Interviewer: The target is the small subunit of an alphaproteobacterial 2,3-dimethylmalate dehydratase: MSGIVWKFGNDINTDVLAPGIYIKEPIQVLATHCLESIDVDFANKVKVGDFVLAGENFGIGSSREQAAQVLKELGVAAVIAKSFGGIFYRNAFNLGLPAVVIKKESNIDAGDCIKLELETGRINNQTKGVEIFAEIVPDNLLGLIKTGGLLGQLEKLKNIPNREYQ

The starting minibinder has 79 residues: MSLVDEVLDLLYKMDDDNTEEFEVDFKKLVKSYGKSPDKEEFVDVLASGIATLFKELIKEGFSREEIREIFSEILREYL

Modelled complex:
Amino acid sequence: MSGIVWKFGNDINTDVLAPGIYIKEPIQVLATHCLESIDVDFANKVKVGDFVLAGENFGIGSSREQAAQVLKELGVAAVIAKSFGGIFYRNAFNLGLPAVVIKKESNIDAGDCIKLELETGRINNQTKGVEIFAEIVPDNLLGLIKTGGLLGQLEKLKNIPNREYQ
Amino acid sequence: MSLVDEVLDLLYKMDDDNTEEFEVDFKKLVKSYGKSPDKEEFVDVLASGIATLFKELIKEGFSREEIREIFSEILREYL
């Protein structure tokens, strides 16, 4: 997967990701406010396949699933960070959004084009012509991502006419 | 008693406002079936997802039999 990097700092909390004042709005509306308190252009300019790069404690705060949902709605391919809030991490994988850990300095800048290989942790920085490695996403979590997460399967189940009872 | 039947018993007892007890019990149950000795992080993700999915299926009016079929497939695929 290949895309442009949107770079942020430490302690990006769930209210910054999915602002509470819009939490009752449809996900499509809520997503237009994602990260707006720190980057007014992010939600409007992010492209499907782009990456979020952050520091420590990404997604810390409340249990709101919407913090991961808005990133998936915007088409973010993965979040790459030094660490994640535990609740955000679980919600992300259950929505089919990879949360990838990179503990060391990545030397990735905002606007760099990168290619990420989840199975190997390989990040090819196409802009700088260098390669770095994140922590590998375990095979069972990769399997969950490929199905769109357990919560992603809910929409499929609701749309099956004449559900099987066998 | 099968794993899916025991998981359903836990889910139908779950406090709608607090899934932590289910999540702890689910992890213990999966371990007792010998299915997650080295995959604790994944089992945490699965427990959280199952609890949330269950609440949504109840809200959507799925029957216990329909939910059993769904979770039987999930447990078979991931465990």

Where do they meet?

Designer: The binder's third and fourth helices cover a mostly helical target site, including Y89, R90 and leucines 141, 144, 150, 151, 154 and 157. Every structure and outcome here is computed, not measured.

Interviewer: Call our running best the template. What do mutations F42Y and S48T do to complex formation?

Designer: They are predicted to favour it, and both enter the template. Y42 retains phenylalanine's contacts with target N140 and L141, while T48 stays against target R90 and adds a hydrogen bond. Either could be responsible.

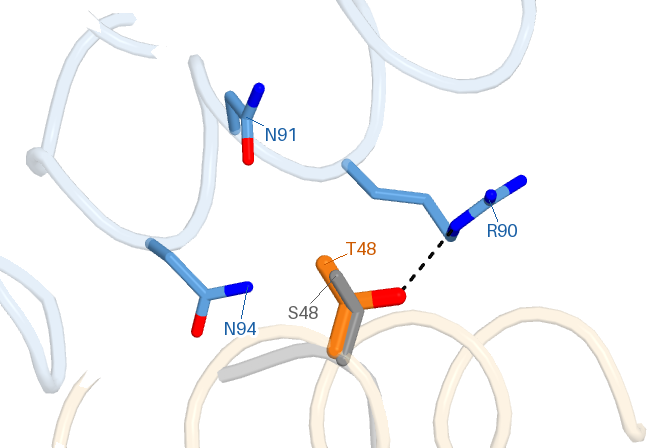
S48T near target R90, N91 and N94, with the old side chain gray, the new orange and target residues blue. Dashes in these pictures mark polar contacts in a single prediction; a bond that most other predictions lack is treated as absent in the text.

Interviewer: Would V45L with F62H be worth keeping?

Designer: No, predicted binding declines sharply. L45 preserves valine's contacts, but the loop's histidine loses phenylalanine's hold on target L157 and R163. Packing on target L151 and L154 also thins.

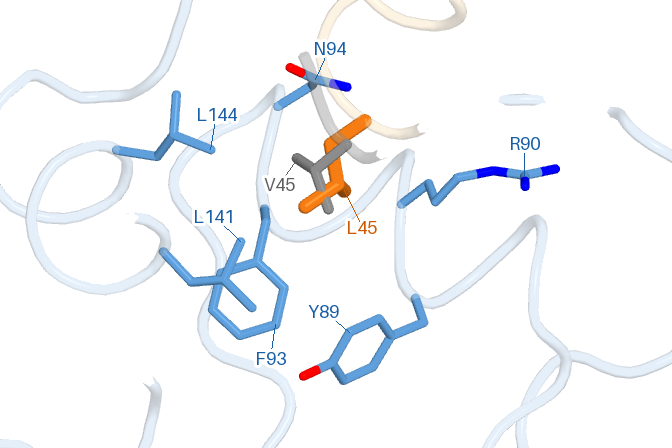
V45L near target Y89, R90, N94 and L141.

Interviewer: Is the candidate with L46V and E66Y worse than the template?

Designer: Yes, it is predicted to be worse. V46 sits closer to target L150, but Y66 gives up a salt bridge to target R163.

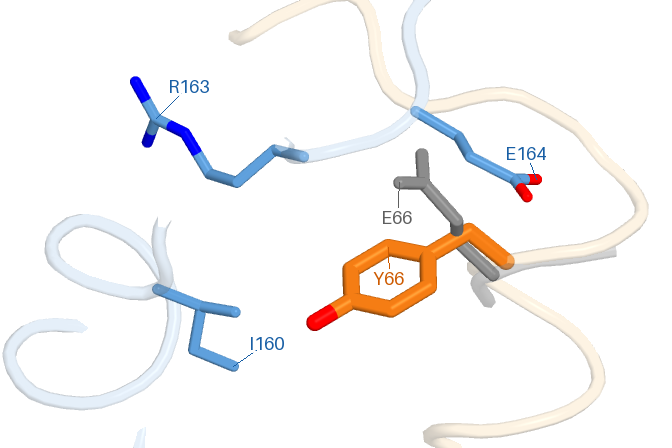
E66Y near target I160, R163 and E164.

Interviewer: True or false: T48Y with T52N weakens binding.

Designer: True, as modelled. Y48 reaches target N91 but loses the R90 hydrogen bond. N52, lacking threonine's methyl group, only grazes target L151.

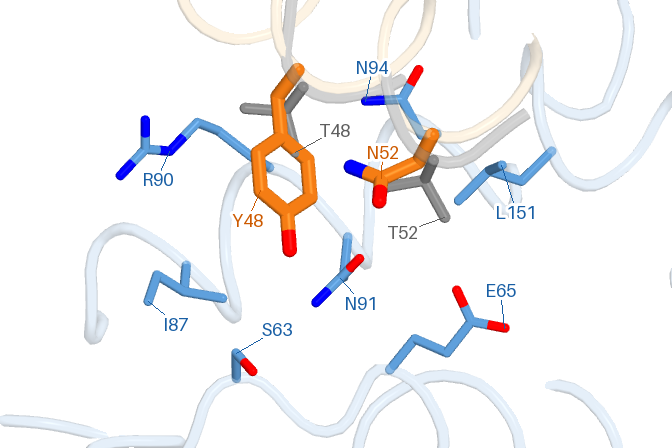
T48Y and T52N near target R90, N91 and L151.

Interviewer: Does Y42Q with F62V improve, impair or maintain binding?

Designer: It is expected to impair it severely. Q42 trades target L141 for P138, and V62 leaves target L157 and R163 for Y165 and Q166. Removing aromatic cover from leucines may contribute.

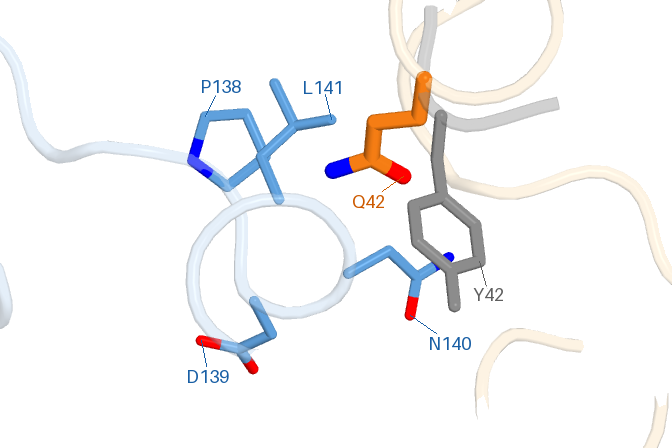
Y42Q near target P138, N140 and L141.

Interviewer: Classify binding with E56R and Y78N: increased, decreased or unchanged?

Designer: Increased, in the prediction, so both join the template. Arginine replaces a like-charge encounter with target E65 by a salt bridge, a plausible benefit. N78 sheds tyrosine's packing but still hydrogen-bonds to target Q153. Their contributions cannot be separated.

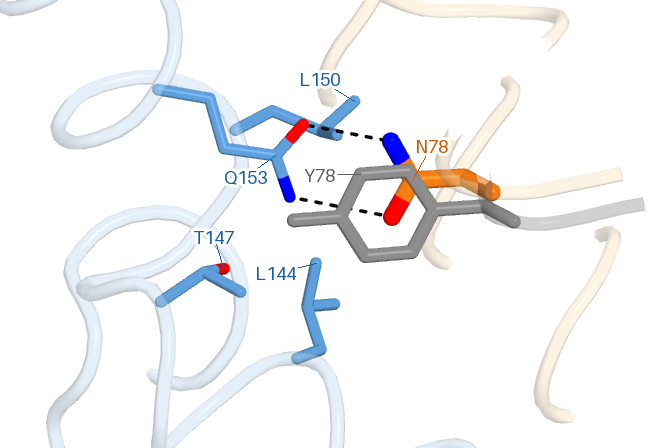
Y78N near target L144, T147, L150 and Q153.

Interviewer: What happens to complex formation with E66Y and I74E?

Designer: It is predicted to be strongly disfavoured. Binder E66 now has no stable contact to lose, whereas I74 rests on target L150, Q153 and L157. Glutamate hardly engages them, and its charge probably suits the leucines poorly.

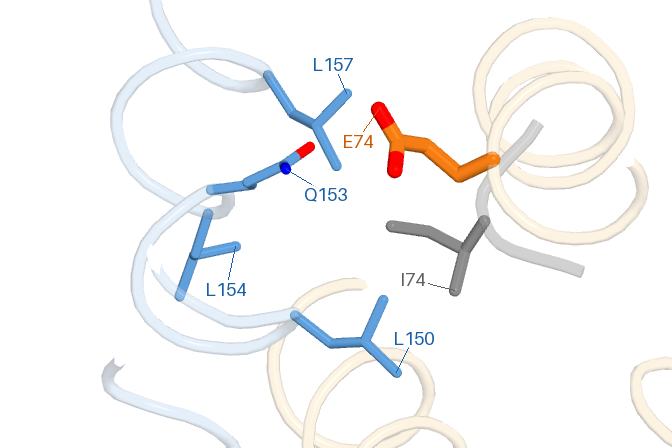
I74E near target L150, Q153, L154 and L157.

Interviewer: Are Y42Q and I74K worth adopting?

Designer: No, predicted binding falls steeply. Both replace side chains that cover target leucines, but this candidate cannot be placed reliably, so its new contacts are unknown.

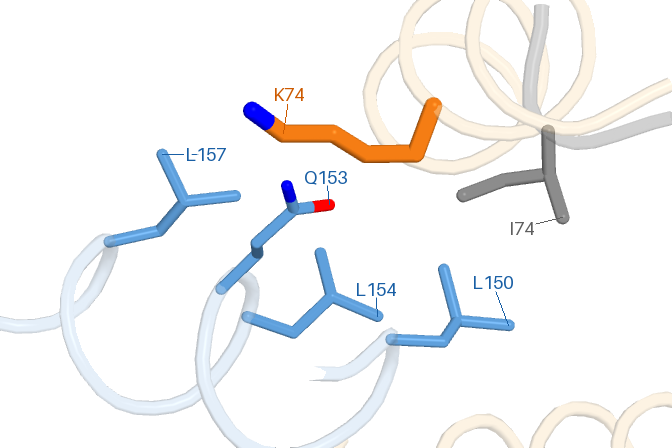
I74K with target L150, Q153, L154 and L157.

Interviewer: Does Y42L with T48S bind worse than the template?

Designer: Yes, by the computation. L42 keeps target N140 but loses L141, and S48 loses the hydrogen bond and most contact with target R90. Either loss could matter.

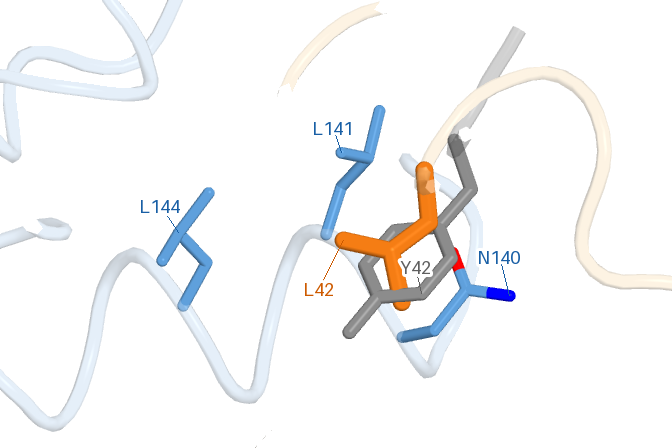
Y42L near target N140, L141 and L144.

Interviewer: True or false: with E41L and T52Q, binding falls short of the template's.

Designer: False; it is predicted to bind about as well. L41 still lies against target Y89 and L141, without glutamate's hydrogen bond. Q52 leaves target L151 but meets E65 and hydrogen-bonds to N91, perhaps compensating. The template stays.

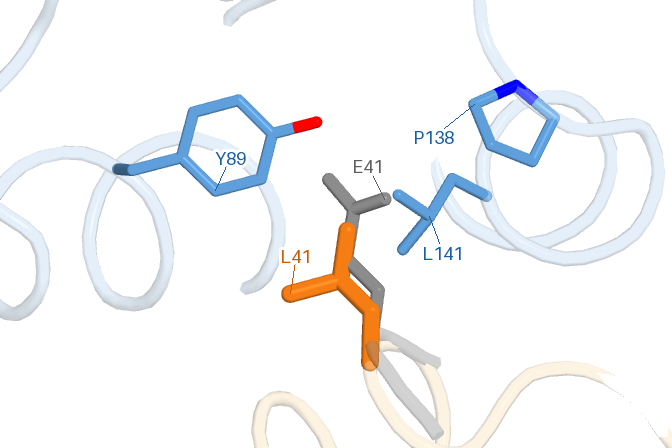
E41L near target Y89, P138 and L141.

Interviewer: What is your estimate for E69S with I74T?

Designer: Predicted binding is badly impaired. S69 loses only a glancing contact with target R163. The smaller, more polar T74 abandons target Q153 and L157 and merely brushes L150, which seems the likelier cause.

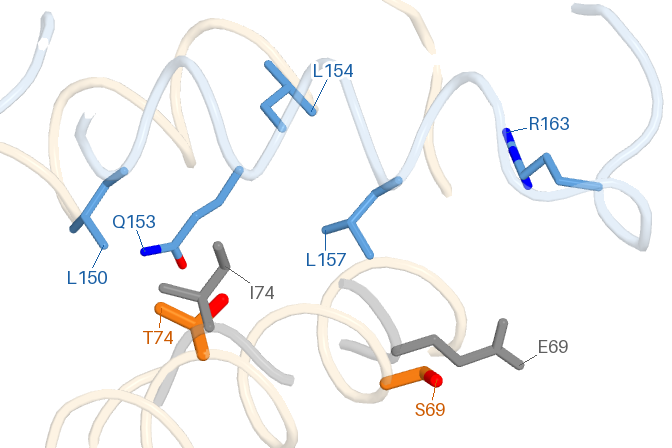
I74T and E69S with target L150, Q153, L157 and R163.

Interviewer: How would you classify binding with E23D and Y42R?

Designer: Greatly decreased, as modelled. In the template, E23 forms a salt bridge with target R90, and Y42 covers target N140 and L141. No dependable arrangement emerges to show what the replacements do.

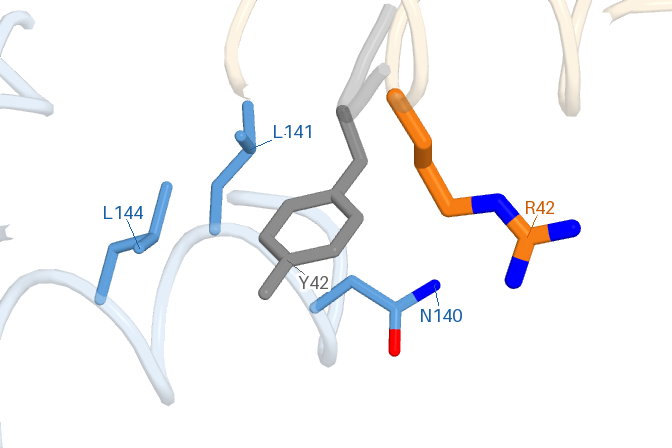
Y42R with target N140, L141 and L144.

Interviewer: How do D44T and E77K affect complex formation?

Designer: They are predicted to leave it about the same, so neither is kept. T44 moves against target R90, while binder E23 loses its bridge there. Position 77 only skims target Q153 with either charge.

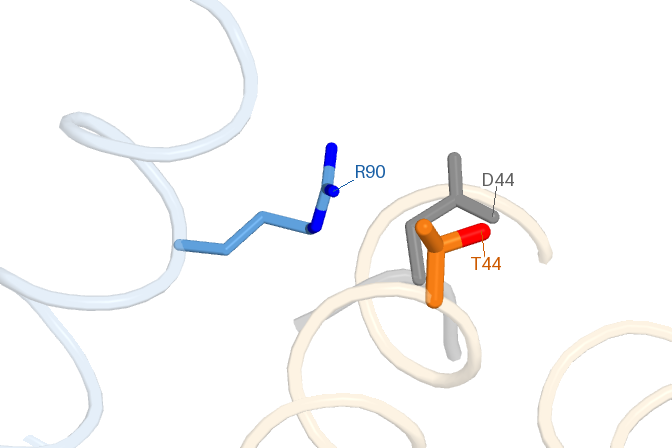
D44T near target R90.

Interviewer: Would you keep E41V with L53G?

Designer: Yes, predicted binding improves, making this the template. V41 retains contact with target Y89 without the hydrogen bond. G53 surrenders most of leucine's packing, yet binder I50, L57 and I70 gain contacts with target L150, K158 and L157, respectively. Removing bulk may let the helices settle closer, though neither mutation is tested alone.

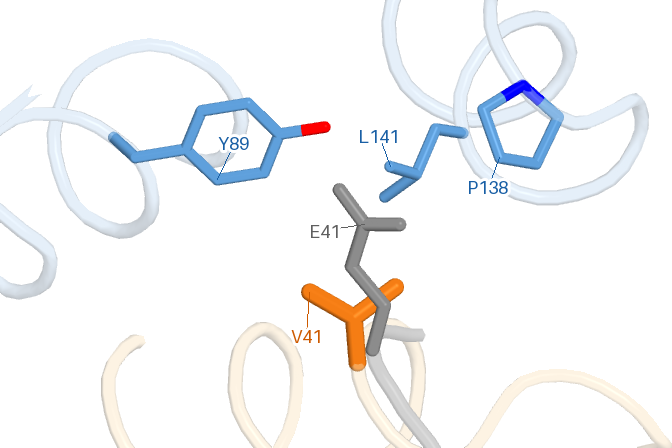
E41V near target Y89, P138 and L141.

Interviewer: Is the candidate with S36L and R76D worse than the template?

Designer: Yes, far worse in the prediction. Neither position has a lasting target contact before or after. Binder V41 and I50 lose their packing, but the contacts do not explain why.

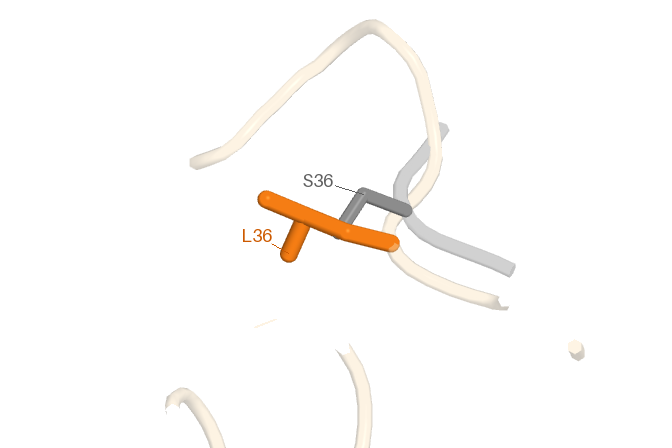
S36L, with no target residue close enough to draw.

Interviewer: True or false: D44Y with F62D reduces binding.

Designer: False; modelled binding is about equal, and the template stands. Position 44 still only brushes target R90. D62 replaces ring packing on target K158 with a salt bridge, possibly an even exchange.

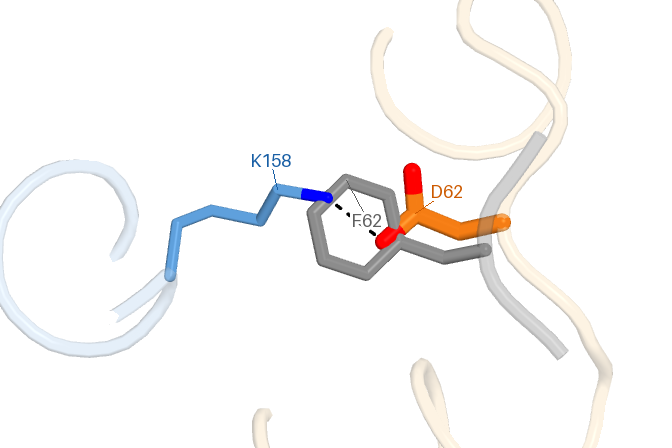
F62D near target K158.

Interviewer: Does A47G with E73K improve, impair or maintain binding?

Designer: It is expected to maintain it, and neither is adopted. Position 47 stays off the interface. K73 leans on target L157 as glutamate does, probably through the carbon stem both share.

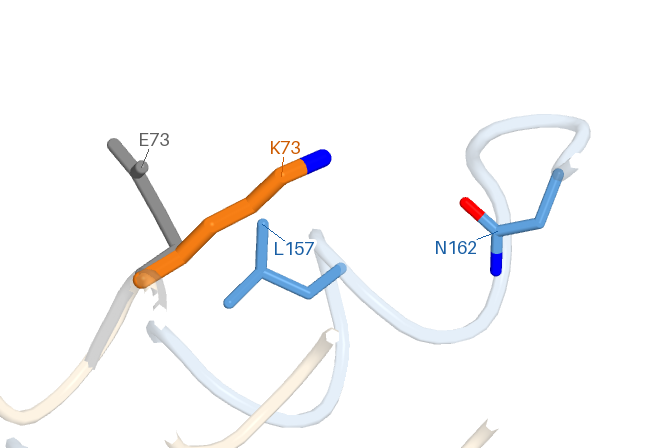
E73K near target L157 and N162.

Interviewer: Classify binding with L46A and I50E.

Designer: Sharply decreased, by prediction. Both positions leave target L150, and the binder shifts. E50 gains a salt bridge with target R90, apparently too little to offset the lost hydrophobic packing, which extends to binder F71 and I74.

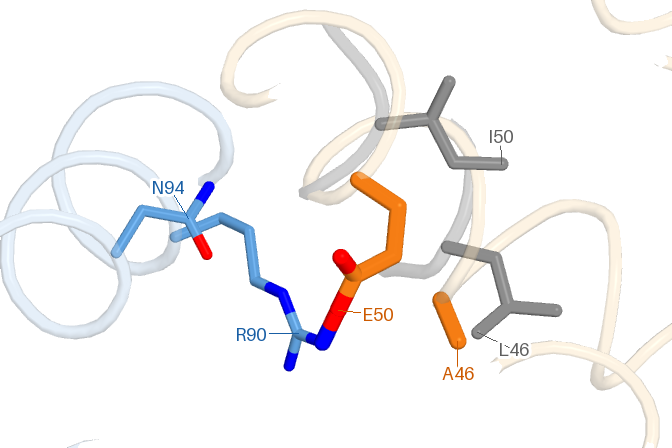
I50E and L46A near target R90 and N94, with the old binder overlaid on the new pose.

Interviewer: Which design comes out best?

Designer: The one carrying E41V, F42Y, S48T, L53G, E56R and Y78N, predicted to bind far better than the start: MSLVDEVLDLLYKMDDDNTEEFEVDFKKLVKSYGKSPDKEVYVDVLATGIATGFKRLIKEGFSREEIREIFSEILRENL

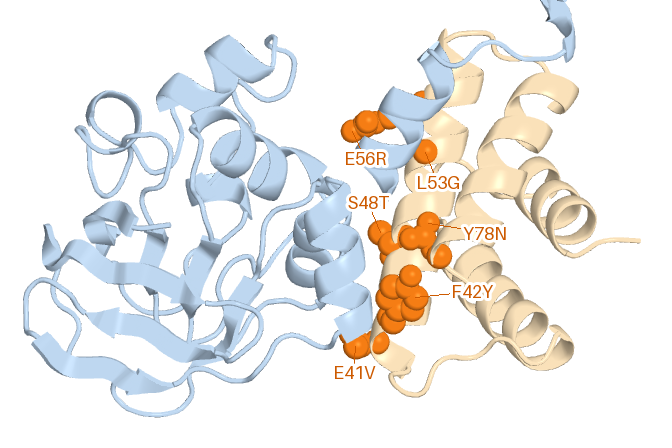
The final complex, with the target pale blue, the binder pale orange and side chains changed from the start as orange spheres.

Interviewer: What does this target want from a binder?

Designer: The predictions favour hydrophobic cover for its leucines. Binder L46, I50 and I74 meet target L150, while binder L57, I70, F71 and I74 gather around target L154. Binder V45 and an aromatic residue at 42 cover target L141. Bulk is not needed everywhere, since the best design has glycine at 53.

Around that core, they favour binder T48 hydrogen-bonding to target R90, and binder R56 pairing with target E65 and E155. Binder E60 and N78 add polar links to target K158 and Q153. Binder positions 41, 44 and 73 appear more tolerant.

They argue against polar or charged residues at 74, losing the ring at 42, and giving up the packing at 46 and 50 for a salt bridge. Because mutations come in pairs here, each single-position preference remains an inference.